The target is a type II toxin-antitoxin system prevent-host-death family antitoxin from Betaproteobacteria.

Target sequence: MRKAQQTRSLVAAWFDFLPPSEMPVAQTIHKTIRATVTELTETIRQGNLLLSMNGEPLLAIAPVRDQVNLLIFNGAEVEARLGPLEGVGRRQRQVAFPSASPVDIARVELVARTSAEVARKQHTHIDHH

Starting minibinder sequence: MSEEERRTIEAMREALKLREELYEIASNYGNYDLYGSVDMSNPEFREKFKRFLELDEEIKKSQ

Predicted structure:
């Protein structure tokens, strides 16, 4: 209870601290993800809004200068389904949302849904601790 | 608001300010990823990044 309330307060403050050009983009992405995937928990990590499923990082909303990046921790698997994504990491990928452009809601929905579906399948097929 | 909550929010404010400063330094290398190919040989970057991670750990413990 107390940590959950403190985390909600921290997330609210996080949005308030964002530059005005980035905050509406981050809010739209966040609202869209929450509407698309309902079993995510939220924390602030490394200055980003981290979205986790079953205690594992799944997505993060990462404001950068003049854009907001959606980080995808199972990005290689998402890329395999959706086509090329940005990122040079072994598994992590990202999608950039410039602050000067409207947010592509359908793209956020598709990425979030695909990422969650991949994660659910991997969780279901691994019956080990 | 509790003292602990206020302290955590202030730690987050400082961490976000440091992140903006770190991105500014990193942009001189054409890099938008703090954890990617940033040159850790830069002393200013290294010290700010160390402080950023210390604040992140404090914030983590509060959640």
């Amino acid at each position: 209870m107390r940590k959950a309330q403190q985390t909600r307060s921290l997330v609210a403050a996080w949005f308030d601290f964002l530059p005005p050009s980035e905050m509406p983009v981050a809010q739209t992405i966040h609202k869209t993800i929450r509407a698309t995937v309902t079993e995510l928990t939220e924390t602030i990590r490394q200055g980003n809004l981290l979205l986790s499923m079953n205690g594992e990082p799944l997505l993060a909303i990462a404001p950068v200068r003049d854009q907001v990046n959606l980080l995808i921790f199972n990005g290689a698997e998402v890329e395999a389904r959706l086509g090329p994504l940005e990122g040079v990491g072994r598994r992590q990928r990202q999608v950039a949302f410039p602050s000067a452009s409207p947010v592509d809601i359908a793209r956020v929905e598709l990425v979030a849904r695909t990422s969650a579906e991949v994660a659910r399948k991997q969780h279901t097929h691994i019956d080990h601790h | 608001m509790s003292e602990e909550e206020r302290r955590t929010i202030e730690a987050m404010r400082e961490a976000l300010k440091l992140r903006e400063e770190l991105y500014e330094i990193a942009s001189n290398y054409g890099n938008y990823d703090l954890y990617g190919s940033v040159d850790m040989s830069n002393p200013e970057f290294r010290e700010k990044f160390k402080r950023f991670l210390e604040l992140d750990e404090e914030i983590k413990k509060s959640q």

All structures and binding outcomes here are computed predictions, with no experiment behind them.

The first design carries Y32E and L53Q. Neither Tyr32, in the binder's loop, nor Leu53, in helix 2, has a lasting contact with the target. With these replacements, the binder is predicted to bind more tightly. Glu32 stays off the interface and Gln53 only grazes target Gln46, so the contacts do not explain the gain. This design becomes the parent sequence, on which further replacements are made.

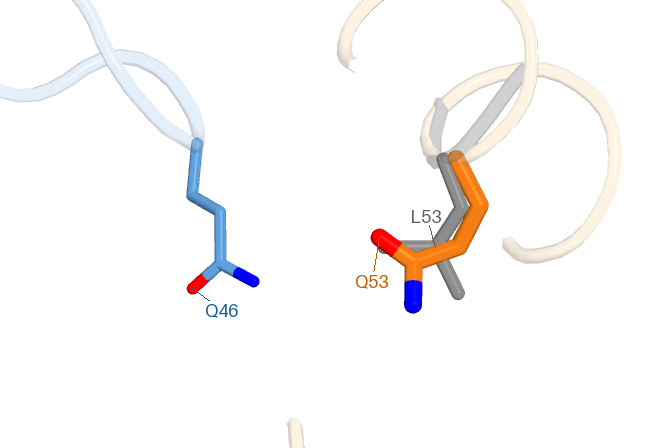
L53Q beside target Gln46, with the old side chain in gray, the new one in orange and the target in blue. Throughout, dashed lines are the polar contacts of just the one model drawn; the description keeps to bonds found in a majority of the models.

Next come T8A, M12L and E20Q in helix 1, with S62A in helix 2. Thr8 rests on target Leu10, and Met12 on target Leu10, Ala13, Trp14, Phe17 and Ile44. Glu20 brushes target Arg65, and Ser62 brushes target Lys3, Gln6 and Leu10. When these replacements go in, predicted affinity rises, and all four are kept. Ala8 and Gln20 retain the old contacts, Leu12 retains all but Ile44, and the backbone of binder Ala62 hydrogen-bonds to target Gln6. Leucine, less flexible than methionine, may settle on this hydrophobic patch at lower cost, though no single replacement can be credited.

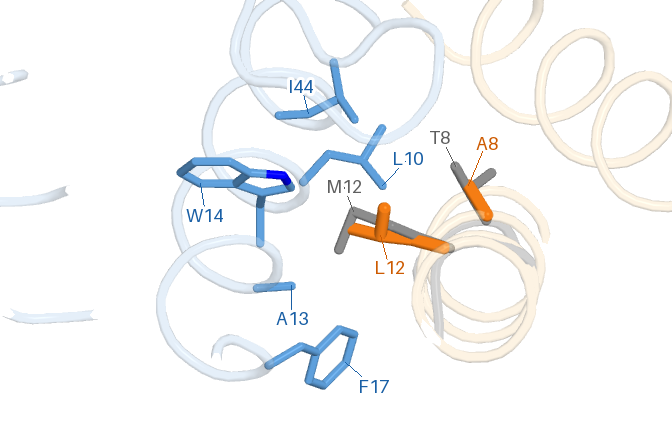
M12L and T8A against target Leu10, Ala13, Trp14, Phe17 and Ile44.

The binder then takes Y23M and D56W. Tyr23 in helix 1 lies against target Val64, while Asp56 in helix 2 forms a salt bridge with target Arg45 and hydrogen-bonds to target Gln46. The predicted outcome for binding is a decline, so the parent sequence stands. Met23 only skims target Arg65. Trp56 covers target Ile44, Gln46 and Gly47 without the polar bonds, and binder Ile59 and Lys60 lose their contacts. Bulk may be a poor substitute for those bonds, although losing Tyr23 could also matter.

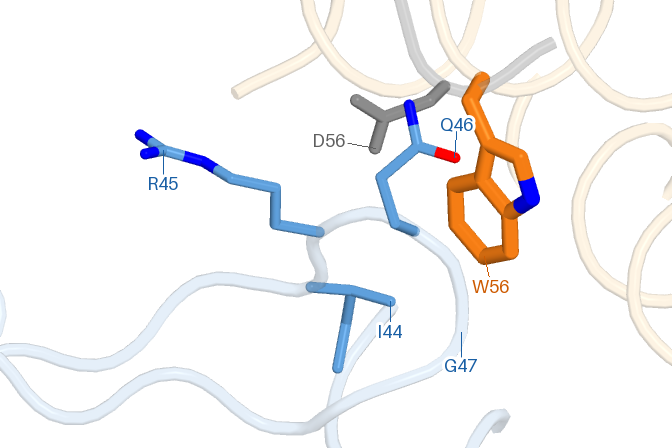
D56W with target Ile44, Arg45, Gln46 and Gly47.

Another design combines S2H, I9M, L12Y and Q63I. Ser2, near the N-terminus, grazes target Gln6. In helix 1, Ile9 meets target Ala13 and Phe17, while Leu12 meets both of these plus Leu10 and Trp14. The terminal Gln63 lies against target Thr7, Leu10, Thr43 and Ile44, hydrogen-bonding to the Ile44 backbone. With these replacements, predicted affinity falls sharply, and the design is dropped. No reliable bound arrangement emerges, so there are no new contacts to read. Tyrosine may be too large for the patch, and an isoleucine side chain cannot hydrogen-bond, but both explanations are conjecture.

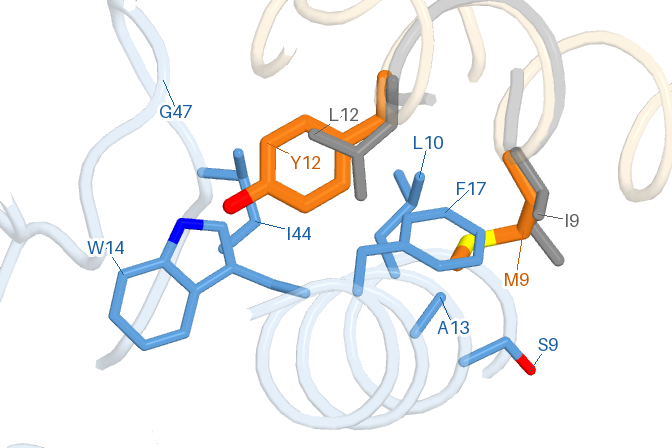
L12Y and I9M laid onto the parent sequence's pose, with target Ser9, Leu10, Ala13, Trp14, Phe17, Ile44 and Gly47.

L16M is paired with D39A. Leu16 in helix 1 sits against target Trp14, Phe17 and Gly47, whereas Asp39 in the loop has no regular partner on the target. The modelled interface after these replacements is plausibly more stable, and both join the parent sequence. Met16 meets the same residues and Ala39 stays off the interface. Binder Arg19 and Tyr23 gain packing on target Pro63 and Arg65 respectively, while some hydrogen bonding to target Gln46 is lost. Unbranched methionine may fit the aromatic rings better, though its effect is not isolated.

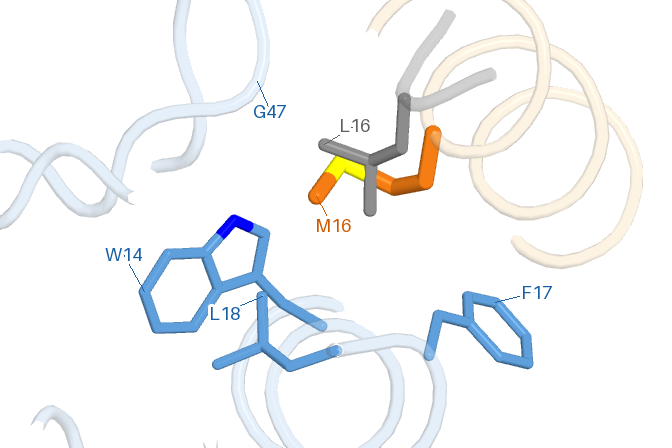
L16M among target Trp14, Phe17, Leu18 and Gly47.

The next design holds A8F, L12F, D33L and A62S. Ala8 touches target Leu10, Leu12 spans the hydrophobic patch, loop residue Asp33 is off the interface, and the backbone of binder Ala62 bonds to target Gln6. The computed affinity trails that of the parent sequence by a wide margin, and nothing is kept. Phe8 reaches target Gln6 and Leu10, but Phe12 misses target Phe17. Binder Glu5 also loses target Ser9, and binder Ile9 loses target Ala13. Two rings about a turn apart may push helix 1 off the target helix.

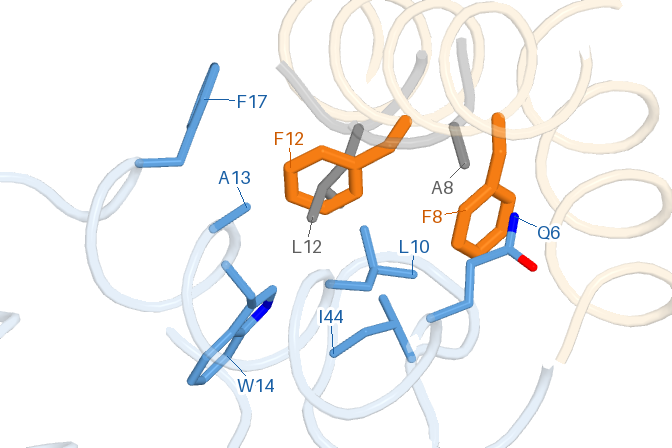
L12F and A8F facing target Gln6, Leu10, Ala13, Trp14, Phe17 and Ile44.

E24V and F52Q follow. Glu24 in helix 1 brushes target Arg65, and Phe52 in helix 2 leans on target Gln46. With this pair, the binder is predicted to bind less tightly, so both are set aside. Neither Val24 nor Gln52 holds a contact with the target. The missing ring against Gln46 is a likely cause, though removing a negative charge near Arg65 could contribute.

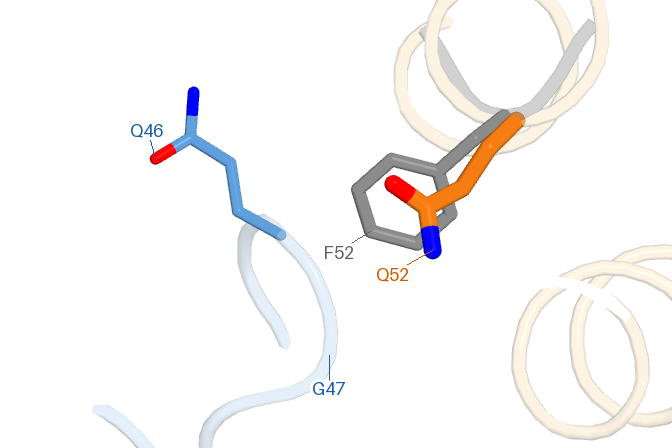
F52Q near target Gln46 and Gly47.

L12F returns with F52H, replacing the leucine on the hydrophobic patch and the phenylalanine on target Gln46. When these go into the binder, predicted affinity falls, and the parent sequence is retained. His52 still meets Gln46, and Phe12 covers the patch and adds target Ile44. However, binder Ala8 loses target Leu10, and binder Ile9 shifts from target Ala13 and Phe17 to Ser9 and Leu10. This again suggests that a ring at position 12 displaces its neighbours, although histidine may share the blame.

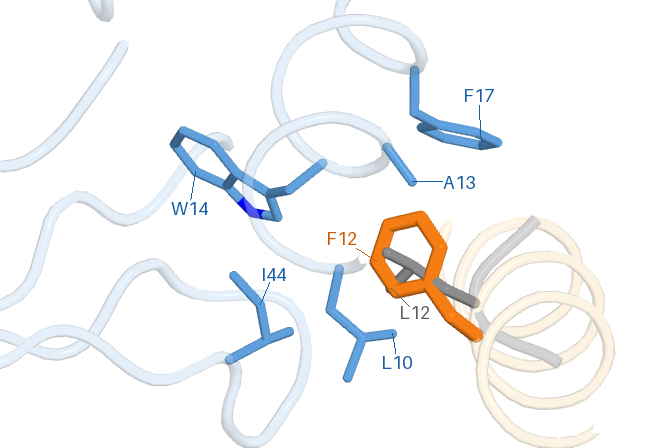
L12F against target Leu10, Ala13, Trp14, Phe17 and Ile44.

The binder next receives Y35H and E58I. Tyr35 in the loop grazes target Gln46, and Glu58 in helix 2 has no lasting target contact. The predicted outcome for binding is essentially no change, and neither is carried forward. His35 hydrogen-bonds to Gln46, as does binder Gln53, while Ile58 remains off the interface. Such bonds may gain little because they replace bonds to water.

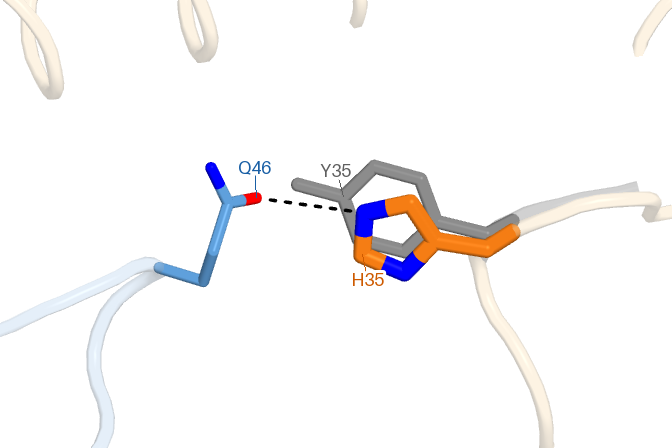
Y35H beside target Gln46.

K61R and A62S alter the end of helix 2, where the backbones of binder Lys61 and Ala62 hydrogen-bond to target Lys3 and Gln6 respectively. With these replacements, predicted affinity stays about where it was, and the parent sequence remains. Arg61 and Ser62 make the same bonds, presumably because backbone contacts depend little on these side chains.

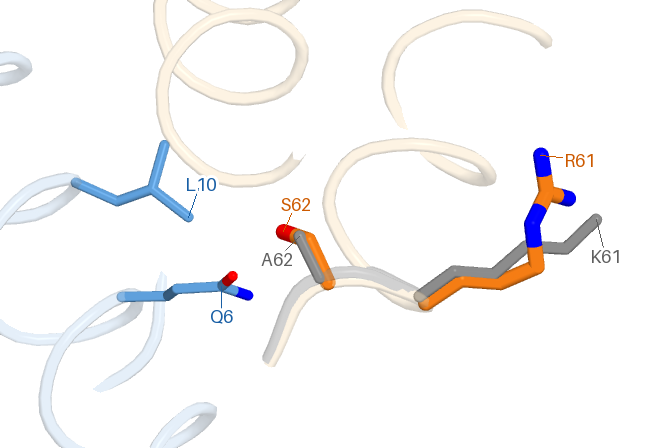
A62S and K61R with target Gln6 and Leu10.

S2F comes with K60H. Ser2 lightly touches target Gln6, and Lys60 in helix 2 lies along target Arg45. The modelled interface is plausibly as stable as before, and the pair is not adopted. Phe2 finds no steady partner, while His60 keeps the packing on Arg45 and adds a hydrogen bond. The contacts do not show why that bond brings no net gain.

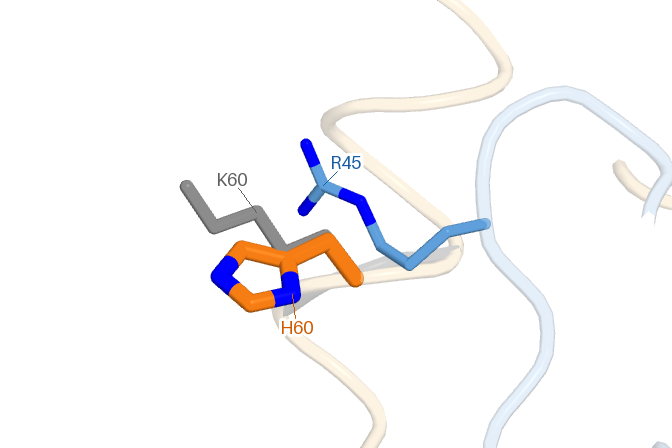
K60H beside target Arg45.

F52L and K60E replace the helix 2 residues resting on target Gln46 and Arg45 respectively. The predicted affinity they confer trails that of the parent sequence, so they are discarded. Glu60 forms a salt bridge with Arg45, but Leu52 hardly reaches Gln46, and binder Arg19 loses its bond to that residue's backbone. Binder Met16 also loses target Gly47. Any benefit from pairing the charges seems outweighed, perhaps by the loss of the phenyl ring.

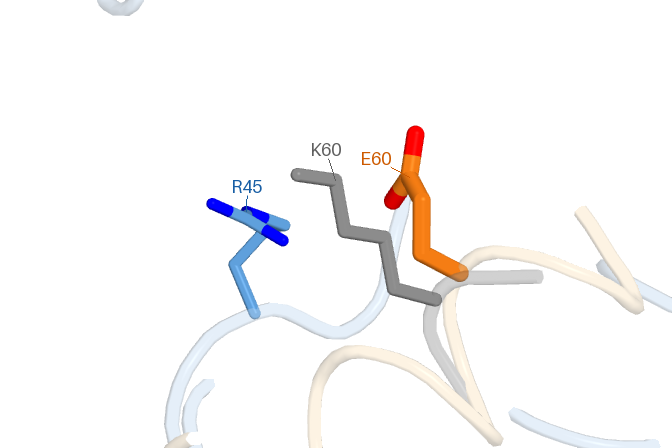
K60E beside target Arg45.

Another design brings E4L, E5L and R19Q to helix 1, and D56E to helix 2. Glu4 forms a salt bridge with target Arg2, and Glu5 hydrogen-bonds to target Ser9. Arg19 bonds to target Asn48 and the backbones of target Gln46 and Pro63, while Asp56 also bonds to the Gln46 backbone. With these replacements, the binder is predicted to bind about as tightly, and the parent sequence stays. The leucines give up the polar bonds, but Gln19 still bonds to Gln46 and Asn48, and Glu56 to Gln46. The bonds near the binder's N-terminus may therefore be dispensable.

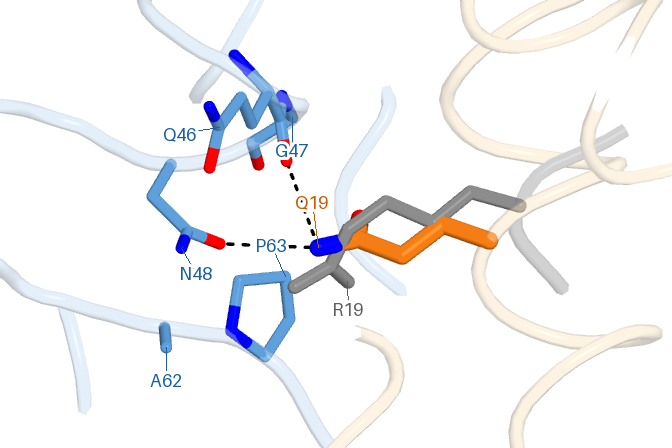
R19Q with target Gln46, Gly47, Asn48, Ala62 and Pro63.

L12M, M16K, N31D and A62S are tried together. Leu12 and Met16 share target Trp14 and Phe17, with Met16 also reaching target Gly47. Asn31 in the loop is off the interface, and the backbone of binder Ala62 bonds to target Gln6. When these go in, predicted affinity falls, and none is kept. Met12 and Ser62 preserve their positions' contacts and Asp31 adds none, but Lys16 retains only Phe17. A charge on this hydrophobic surface is the likeliest cost, although it is not tested alone.

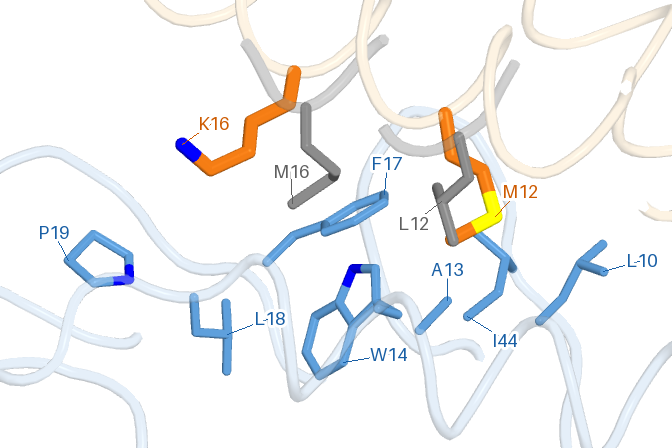
L12M and M16K with target Leu10, Ala13, Trp14, Phe17, Leu18, Pro19 and Ile44.

The binder then takes A8V, Y23L and S27A in helix 1, plus Y35H in the loop. Ala8 touches target Leu10, Tyr23 lies on target Val64 and Arg65, Ser27 also meets Arg65, and Tyr35 grazes target Gln46. The predicted outcome is no appreciable change in binding, leaving the parent sequence in place. Each new residue keeps its predecessor's contacts, which suggests that the hydroxyl groups removed here are not essential.

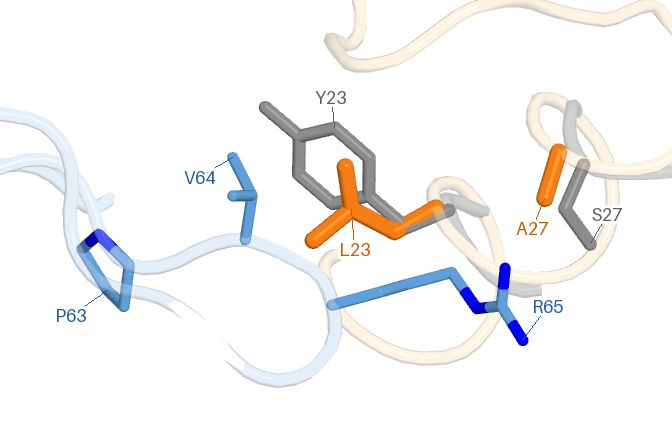
Y23L and S27A near target Pro63, Val64 and Arg65.

A8T is combined with D33E. Ala8 rests on target Leu10, and Asp33 has no regular target contact. With these replacements, predicted affinity stays roughly level, and neither is adopted. Thr8 still meets Leu10, and Glu33 stays off the interface. Since restoring threonine seems to cost little, T8A is probably not the main source of the earlier gain.

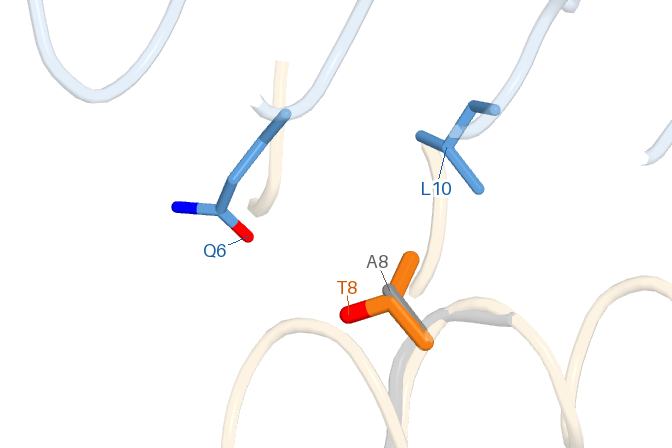
A8T beside target Gln6 and Leu10.

The best design overall carries T8A, M12L, L16M, E20Q, Y32E, D39A, L53Q and S62A. It is predicted to bind far better than the starting sequence, and its interface is modelled with confidence.

Final sequence: MSEEERRAIEALREAMKLRQELYEIASNYGNEDLYGSVAMSNPEFREKFKRFQELDEEIKKAQ

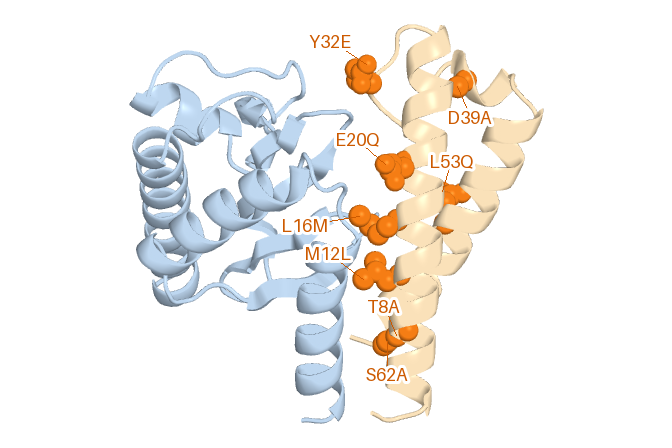
The final complex, with the target in pale blue, the binder in pale orange and the side chains that differ from the start as orange spheres.

The predictions favor a binder that lays nonaromatic, hydrophobic side chains across target Leu10, Ala13, Trp14 and Phe17. Binder Ile9, Leu12 and Met16 do this in the best design, beside a small residue at position 8, where alanine, valine and threonine all appear acceptable. Around target Ile44 to Asn48, the predictions favor a mix of packing and hydrogen bonds: a phenyl ring at binder position 52, aspartate or glutamate at 56, arginine or glutamine at 19, and Gln63 reaching the target backbone. Binder positions 23 and 27 add packing near target Val64 and Arg65, and tolerate leucine and alanine respectively.

The predictions disfavor designs with an aromatic ring at binder position 12, lysine at 16, tryptophan at 56, or glutamine, histidine or leucine in place of Phe52. Designs with extra polar bonds from binder positions 35 or 60 show no predicted gain. Because every design changes several residues at once, these preferences are inferences, best supported at positions 12 and 52, where different designs point the same way.